# Editing a minibinder against a Mucilaginibacter DNA polymerase subunit beta

The binder covers a helix and a neighboring strand on DNA polymerase subunit beta from Mucilaginibacter, a surface where hydrophobic side chains lie among charged ones. The target sequence used here may be a single domain of the protein.

Target: MLQDSPIFQSQEFINLCEVHKIKELYAFGSLAKGTATDDSDVDLIVELYETDPVFKGKLLLSLYSKLESYFKKKVDLLTFDSIKNPILEEYIGTSKQIVYARELQES

Starting binder: MKKREEILEEFFKFLEKIRKKYKTRFFKWLFEFLYYIFEHMPDDEFVEEILEEMEEVVENTKSKRKKMFKEVLLVFLKRFEEYRKEKQ

Here is the predicted structure of the unmutated complex.
């Protein structure tokens, strides 16, 4: 599974997710389908624990920057509440794979 | 001379123009966030933190996205200053 890949199992990636208080992070698109190349964008959709729009927005801005630095690729970052297109919503729902879940880190 | 409502409307129109120009739906959360900042006007320390984060994004981003973030940052700074002057 994509979550088991070294890039999603590194301590650096896990710390990045924890610092930004990520509840769940998913990959979609070519990465989630196994068709990604070195030139492919990293398509991600995130749910944070933070609900306050001001603090959430600050976290998202920081997260975007850190993800591009971590992957060294263009990152397309979405939130679930920003998706209004039914075709895109269905595409994400059918292709997405979880790559981080805070609850799966606890035992 | 400009009223706060006019400054808000001009900033909103600018963000819509940027969204169409760069055809990027992936940053809808960013544009909504920046507009929310205007509407609610967090304190100066919080705004300085946001500006620092935006500058870091500009530095780390390459290609057309760097240009987009630069445009957004510069216009946000200008319009936010105008907006605050109308309040004070």
């Amino acid at each position: 599974m994509l979550q088991d890949s070294p890039i999603f199992q590194s301590q650096e990636f896990i710390n990045l997710c924890e610092v930004h208080k990520i509840k769940e992070l998913y990959a979609f698109g070519s990465l989630a389908k196994g068709t990604a190349t070195d030139d492919s964008d990293v398509d991600l959709i995130v749910e944070l624990y933070e609900t306050d729009p001001v603090f959430k927005g600050k976290l998202l801005l920081s997260l975007y920057s850190k993800l591009e630095s971590y992957f060294k690729k263009k990152v397309d970052l979405l939130t679930f509440d920003s998706i209004k297109n039914p075709i895109l919503e269905e595409y994400i729902g059918t292709s997405k794979q979880i790559v981080y879940a805070r609850e799966l880190q606890e035992s | 001379m400009k009223k706060r409502e006019e400054i808000l409307e001009e900033f909103f129109k600018f963000l819509e123009k940027i969204r169409k120009k760069y055809k990027t739906r992936f940053f809808k959360w960013l544009f909504e966030f920046l507009y929310y900042i205007f509407e609610h006007m967090p304190d100066d320390e919080f705004v300085e933190e946001i500006l620092e984060e935006m500058e870091e994004v500009v530095e780390n981003t390459k290609s057309k996205r760097k240009k987009m973030f630069k445009e957004v940052l510069l216009v946000f700074l200008k319009r936010f200053e105008e907006y605050r002057k109308e309040k004070q």

The target helix presents Val54, Phe55, Leu61 and Tyr64 alongside Lys58, while the strand carries Asp76, Leu77 and Leu78. The 88-residue binder meets them with its second, third and fourth helices.

All structures and binding effects described here are computed, and none is measured. In each round, a script edits the best design so far, called the incumbent, and the variant is compared with it.

## Round 1: F26Y/K28R/E49A

What happens when helix 2 takes F26Y and K28R while helix 3 takes E49A?

Prediction: The trio is expected to reduce affinity sharply. In the incumbent, binder Phe26 rests on target Asp76 and Leu78, binder Lys28 touches target Ser82, and binder Glu49 pairs with target Lys58. Alanine cannot keep that salt bridge, but the variant has no reliable placement, and no single edit can be blamed.

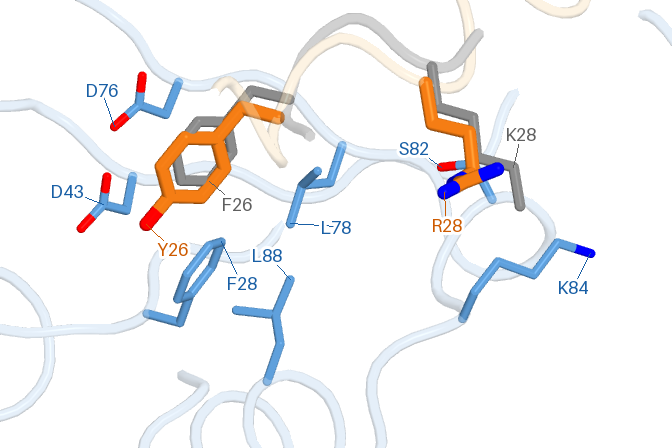
F26Y and K28R near target Asp76, Leu78 and Ser82, with old side chains gray, new ones orange and target residues blue. Throughout, dashed lines are the polar contacts of just the one model drawn; some don't hold up in repeat predictions, and the text doesn't count them.

## Round 2: N60Q

Does a longer amide at binder position 60, on helix 3, matter?

Prediction: N60Q is computed to be unfavorable. Both asparagine and glutamine hydrogen-bond to target Ser65, so the local contacts do not explain the result. Elsewhere, binder Tyr36 loses touch with target Val54.

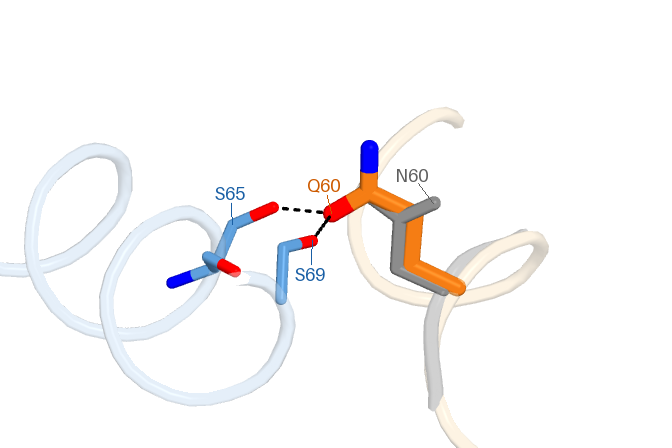
N60Q beside target Ser65 and Ser69.

## Round 3: L30D

How does helix 2 respond to aspartate in place of Leu30?

Prediction: L30D is predicted to be severely damaging. Binder Leu30 only grazes target Leu61, yet the variant cannot be placed with confidence. A charge in these hydrophobic surroundings may upset the binder's own packing.

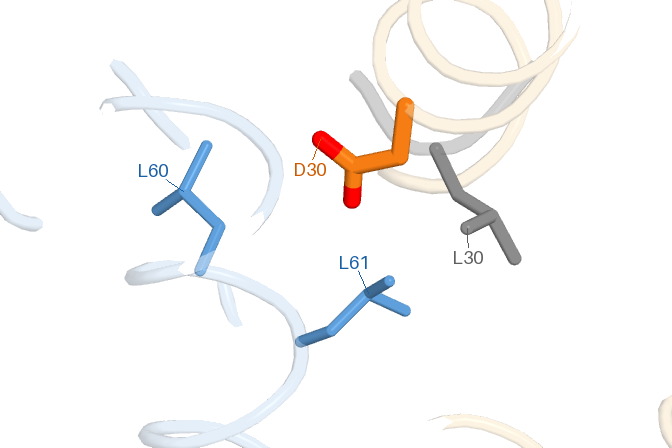
L30D near target Leu60 and Leu61.

## Round 4: F33R/V57D

What if binder Phe33 becomes arginine and Val57 becomes aspartate?

Prediction: The pair is computed to be highly unfavorable. Binder Phe33 covers target Val54 and Gly57, while binder Val57 sits against target Leu61 and Tyr64. No convincing complex emerges after the swap, plausibly because burying charges on this nonpolar patch is costly.

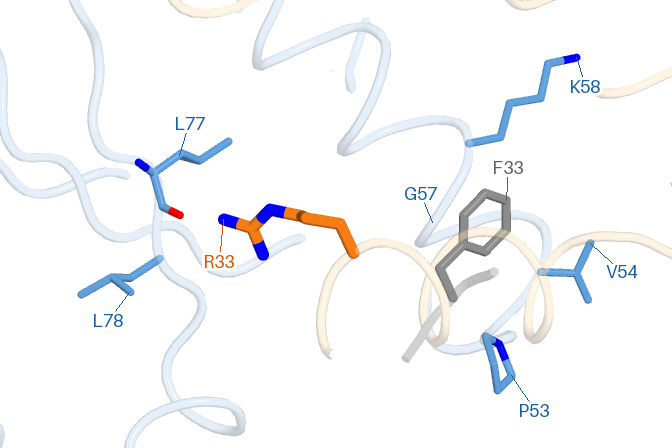
F33R laid onto the earlier design's pose, near target Val54, Gly57 and Lys58.

## Round 5: F26P

What does proline do at position 26, near the start of helix 2?

Prediction: F26P is predicted to be tolerated, with no clear change, so the incumbent stays. Proline keeps the contact with target Asp76 and gives up target Leu78, while binder Arg65 gains a hydrogen bond to target Tyr64. The aromatic ring seems dispensable, and a helix's first turn often accepts proline.

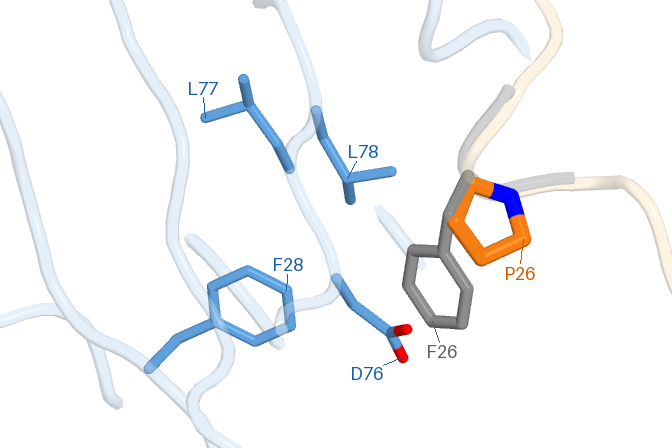
F26P beside target Asp76 and Leu78.

## Round 6: Y36A

What follows from trimming Tyr36 on helix 2 to alanine?

Prediction: Y36A is expected to enhance affinity and is carried forward. Tyrosine touches target Pro53 and Val54, whereas alanine reaches only Pro53. Binder His40 now settles against both, which suggests that removing the ring lets this end of the helix fit better. The gain comes even though binder Asn60 loses its hydrogen bond to target Ser65.

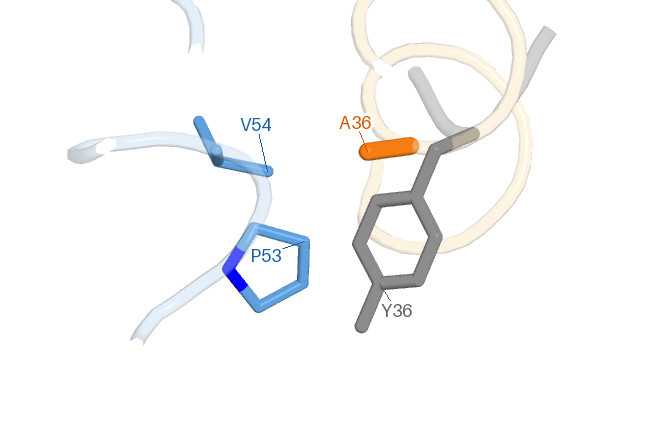
Y36A next to target Pro53 and Val54.

## Round 7: F33W

How does a larger aromatic ring fare at binder position 33?

Prediction: F33W is expected to reduce affinity. Tryptophan keeps phenylalanine's contacts with target Val54, Gly57 and Lys58, reaches Leu61 and hydrogen-bonds to the Val54 backbone. However, binder Glu49 loses its salt bridge to target Lys58, so the bulk may cost a neighbor more than it contributes.

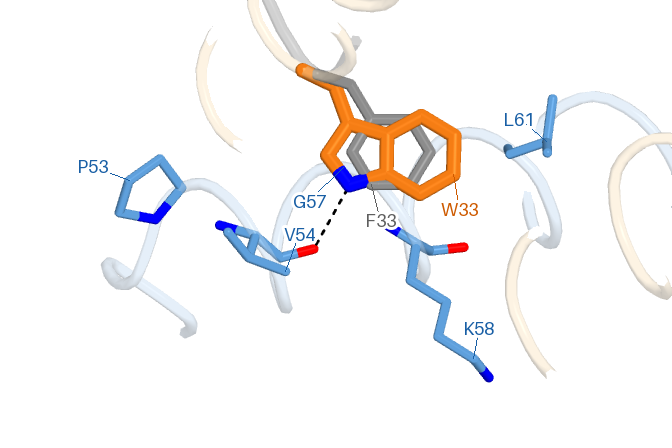
F33W among target Val54, Gly57, Lys58 and Leu61.

## Round 8: E53D

Does shortening Glu53 on helix 3 to aspartate make a difference?

Prediction: E53D is computed to be roughly neutral and is not kept. Glutamate lies against target Leu61 and Ser62 and hydrogen-bonds to the latter's backbone. Aspartate holds on to Leu61 and exchanges Ser62 for a salt bridge with target Lys58, apparently an even trade.

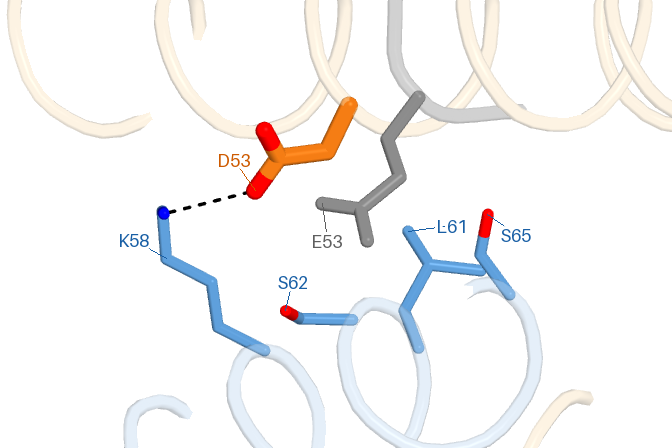
E53D with target Lys58, Leu61 and Ser62.

## Round 9: H40K/F46I/E53I

What comes of lysine at binder position 40 together with isoleucines at 46 and 53?

Prediction: The combination is predicted to be advantageous, and all three edits enter the incumbent. Binder Lys40 retains target Val54 from histidine's contacts. Binder Ile46 touches only target Phe55, where phenylalanine also reaches Val54 and Lys58.

Binder Ile53 gives up glutamate's hydrogen bond but spans target Lys58, Leu61 and Ser62, and binder Glu56 gains a salt bridge to target Lys66. A nonpolar side chain may suit the target's leucine and the hydrocarbon stem of Lys58, though the credit cannot be divided among the edits.

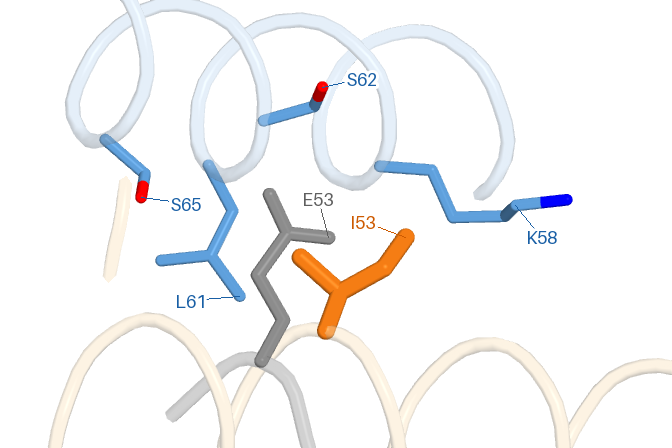
E53I with target Lys58, Leu61 and Ser62.

## Round 10: T24E/K28Q

How does the binder fare with glutamate at loop position 24 and glutamine at 28 on helix 2?

Prediction: T24E/K28Q is computed to be favorable, and both edits are kept. Position 24 has no lasting target contact before or after, and binder Gln28 touches target Ser82 and Lys84 just as lysine does. Removing a positive charge beside Lys84 may help, although neither edit is tested alone. Binder Trp29 also trades target Tyr64 and Thr79 for Leu78.

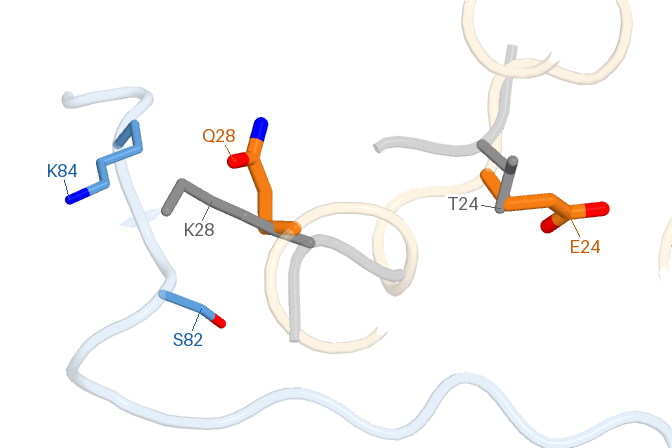
K28Q and T24E, shown with target Ser82 and Lys84.

## Round 11: R25W

What if tryptophan replaces Arg25 at the start of helix 2?

Prediction: R25W is predicted to be damaging. Arginine forms salt bridges with target Asp43 and Asp76 and leans on Leu88, while tryptophan finds no steady partner. New contacts from binder Phe26 and Glu32 apparently cannot make up for leaving that acidic pair unanswered.

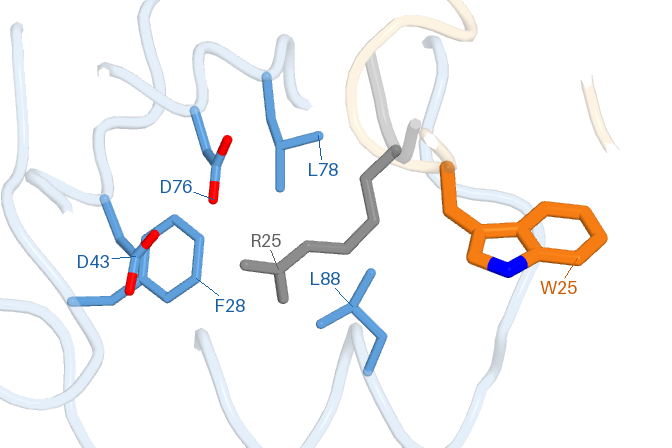
R25W near target Asp43, Asp76 and Leu88.

## Round 12: F33Y/I53M

What is the effect of tyrosine at binder position 33 with methionine at 53?

Prediction: Together they are expected to reduce affinity greatly. The ring at 33 leaves target Val54 and picks up Leu61, while methionine keeps Leu61 but loses target Lys58 and Ser62. Binder Lys40 and Ile46 also let go of target Val54 and Phe55, suggesting a looser hold on that end of the target helix. Either edit could be responsible.

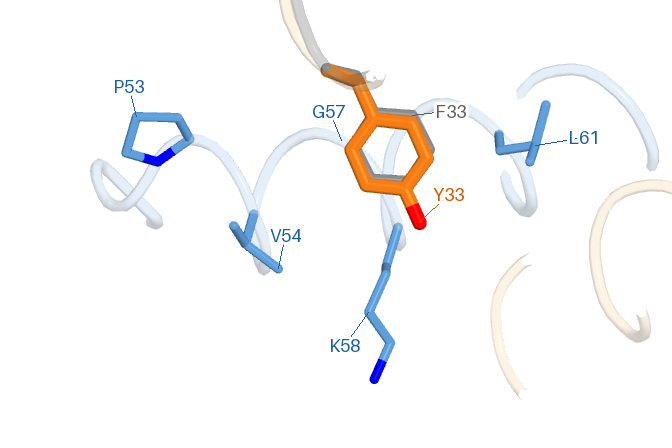
F33Y among target Val54, Gly57, Lys58 and Leu61.

## Round 13: L30I/I53D

How do isoleucine at binder position 30 and aspartate at 53 work together?

Prediction: This pair is computed to be unfavorable. Position 30 loses its faint contact with target Leu61. Binder Asp53 again pairs with target Lys58, but keeps only Leu61 from isoleucine's packing, and binder Glu56 loses its bridge to target Lys66. That fits a preference for nonpolar packing at 53, though L30I may share the cost.

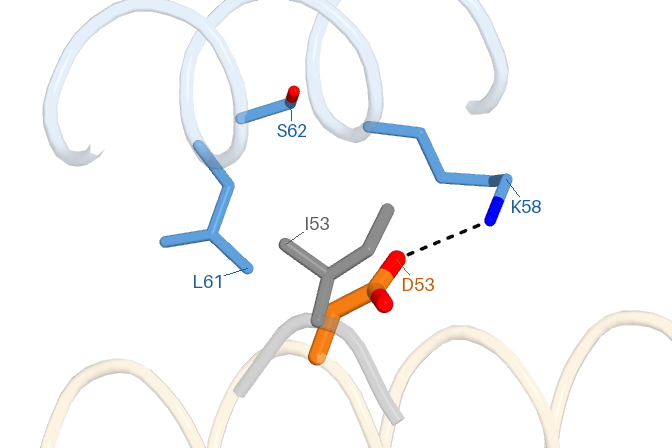
I53D beside target Lys58, Leu61 and Ser62.

## Round 14: M54R

What happens when Met54 on helix 3 becomes arginine?

Prediction: M54R is predicted to be very damaging. Methionine only brushes target Leu61, and arginine makes no stable target contact. The losses appear along the helix, as binder Ile46 leaves target Phe55 and binder Ile50 and Ile53 leave target Lys58. Methionine probably supports the packing that positions helix 3.

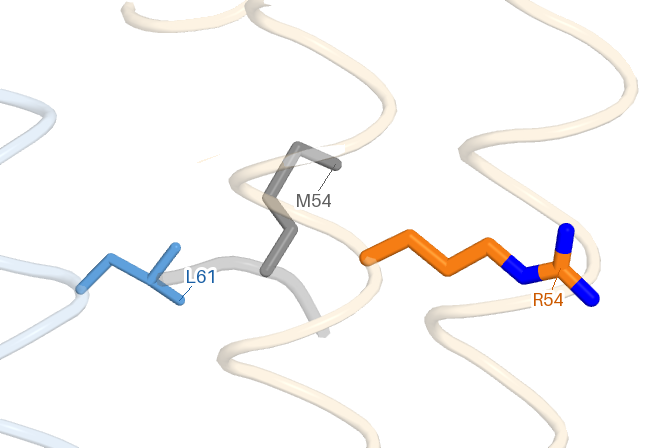
M54R near target Leu61.

## Round 15: R25K/F27P/M54R

What if M54R is accompanied by R25K and F27P on helix 2?

Prediction: The set is computed to be strongly unfavorable. Binder Lys25 does not reproduce arginine's bridges to target Asp43 and Asp76, position 27 has no steady target contact either way, and binder Arg54 again finds none. The binder shifts, and its Val57 loses target Tyr64. Since M54R alone is so costly, the effects of lysine and proline remain uncertain.

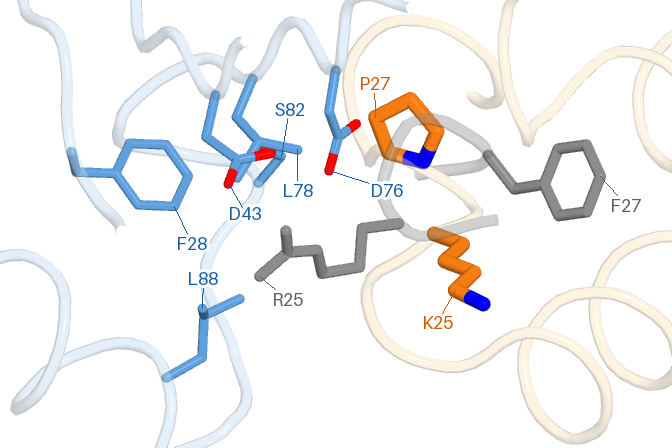
R25K and F27P, shown with target Asp43, Asp76 and Leu88.

## Round 16: W29K/L30F

How does helix 2 fare with lysine at 29 and phenylalanine at 30?

Prediction: W29K/L30F is expected to reduce affinity substantially. Binder Trp29 nestles against target Leu60, Leu61 and Leu78 and hydrogen-bonds to the Leu77 backbone. Lysine instead meets target Asp81 and Ser82, near the like charge of target Lys56. Binder Phe30 makes fuller contact with target Leu61 than leucine does, but probably cannot replace the lost tryptophan.

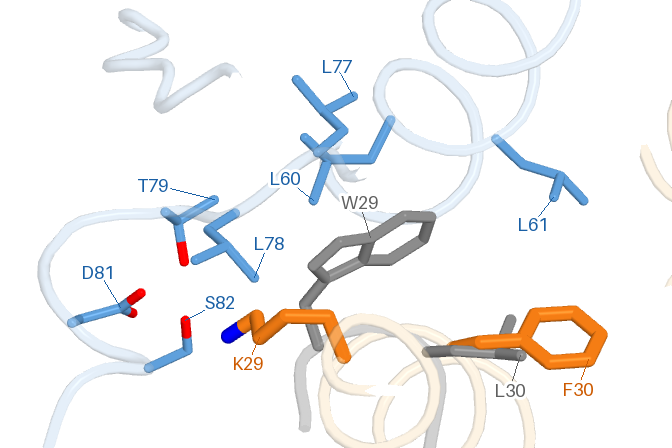
W29K and L30F with target Leu60, Leu61, Leu77, Leu78 and Asp81.

## Round 17: E6R/M54R

What results from pairing M54R with E6R on helix 1?

Prediction: The two arginines are predicted to be highly damaging. Position 6 has no regular target contact with either side chain, and position 54 loses its light touch on target Leu61. Binder Ile46 and Ile50 disengage as in round 14, and binder Lys40 leaves target Val54. M54R could account for the outcome by itself.

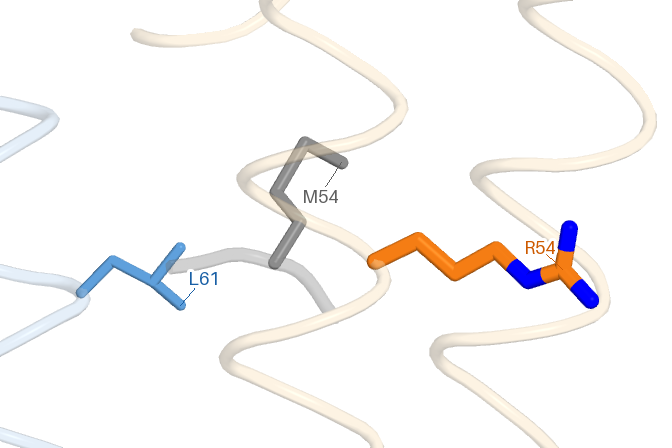
M54R with target Leu61.

## Round 18: R19Y

Does exchanging Arg19 on helix 1 for tyrosine matter?

Prediction: R19Y is computed to be very unfavorable. Binder Arg19 has no persistent target contact, yet the variant lacks a trustworthy bound arrangement. The contacts do not explain this, though an effect on the binder's fold is possible.

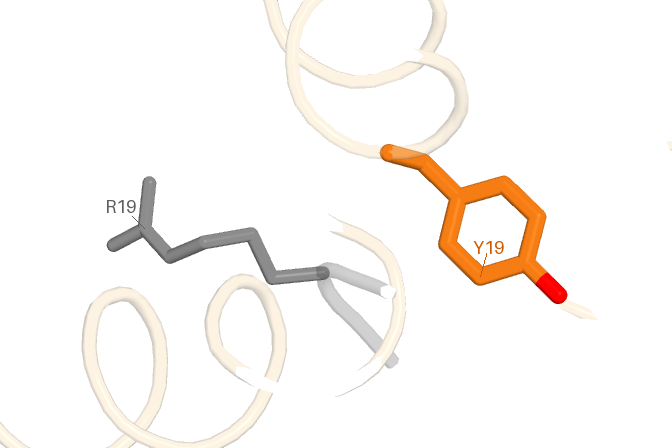
R19Y laid onto the earlier design's pose, with no target residue close enough to draw.

## Round 19: F69H

What does histidine do in place of Phe69 on helix 4?

Prediction: F69H is expected to reduce affinity markedly. Both rings touch target Tyr64, but binder Ile46 loses target Phe55. The smaller, more polar ring may pack less well, although the contacts hardly explain so large an effect.

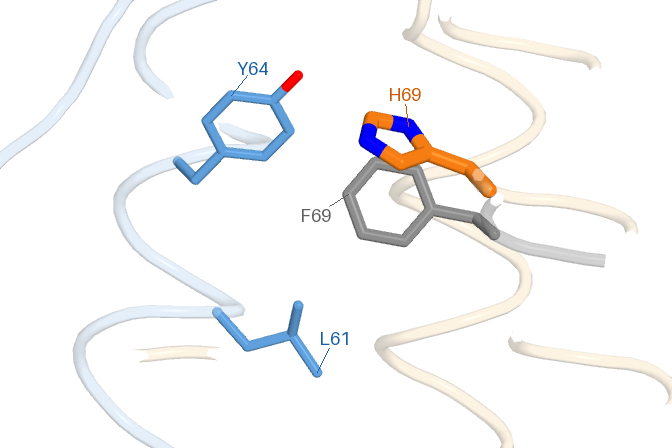
F69H beside target Leu61 and Tyr64.

## The resulting design: T24E/K28Q/Y36A/H40K/F46I/E53I

The best design is the incumbent from round 10, which also carries the edits of rounds 6 and 9. It is predicted to be far more favorable than the starting binder, and its interface is modelled with confidence.

Final binder: MKKREEILEEFFKFLEKIRKKYKERFFQWLFEFLYAIFEKMPDDEIVEEILEIMEEVVENTKSKRKKMFKEVLLVFLKRFEEYRKEKQ

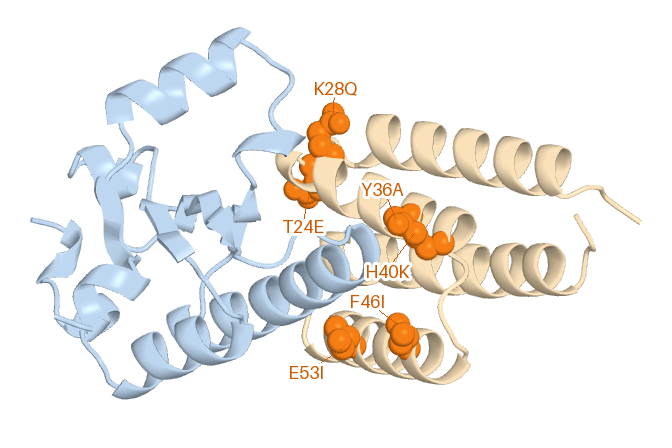
The whole final complex, with the target pale blue, the binder pale orange and side chains that differ from the start as orange spheres.

## What this target wants from a binder

The predictions favor a hydrophobic center. Binder Trp29 lies among target Leu60, Leu61 and Leu78, binder Phe33 covers target Val54 and Gly57, and binder Val57 and Phe69 meet target Tyr64. Phenylalanine is preferred to tryptophan at 33 and to histidine at 69. A small side chain suits binder position 36, opposite target Pro53. Isoleucine appears to suit binder position 53, though that evidence comes from combined edits.

Around this center, the modelled interface uses complementary charges. Binder Arg25 answers target Asp43 and Asp76, binder Glu49 and Glu56 pair with target Lys58 and Lys66 respectively, and binder Arg65 pairs with target Glu68. Neutral glutamine at binder position 28 sits beside target Lys84.

The predictions disfavor designs that put charges at binder positions 29, 30, 33, 54 or 57, with 30 and 54 tested on their own. They also favor keeping binder Arg19, Leu30 and Met54, whose replacement can be costly even though they make little or no contact with the target.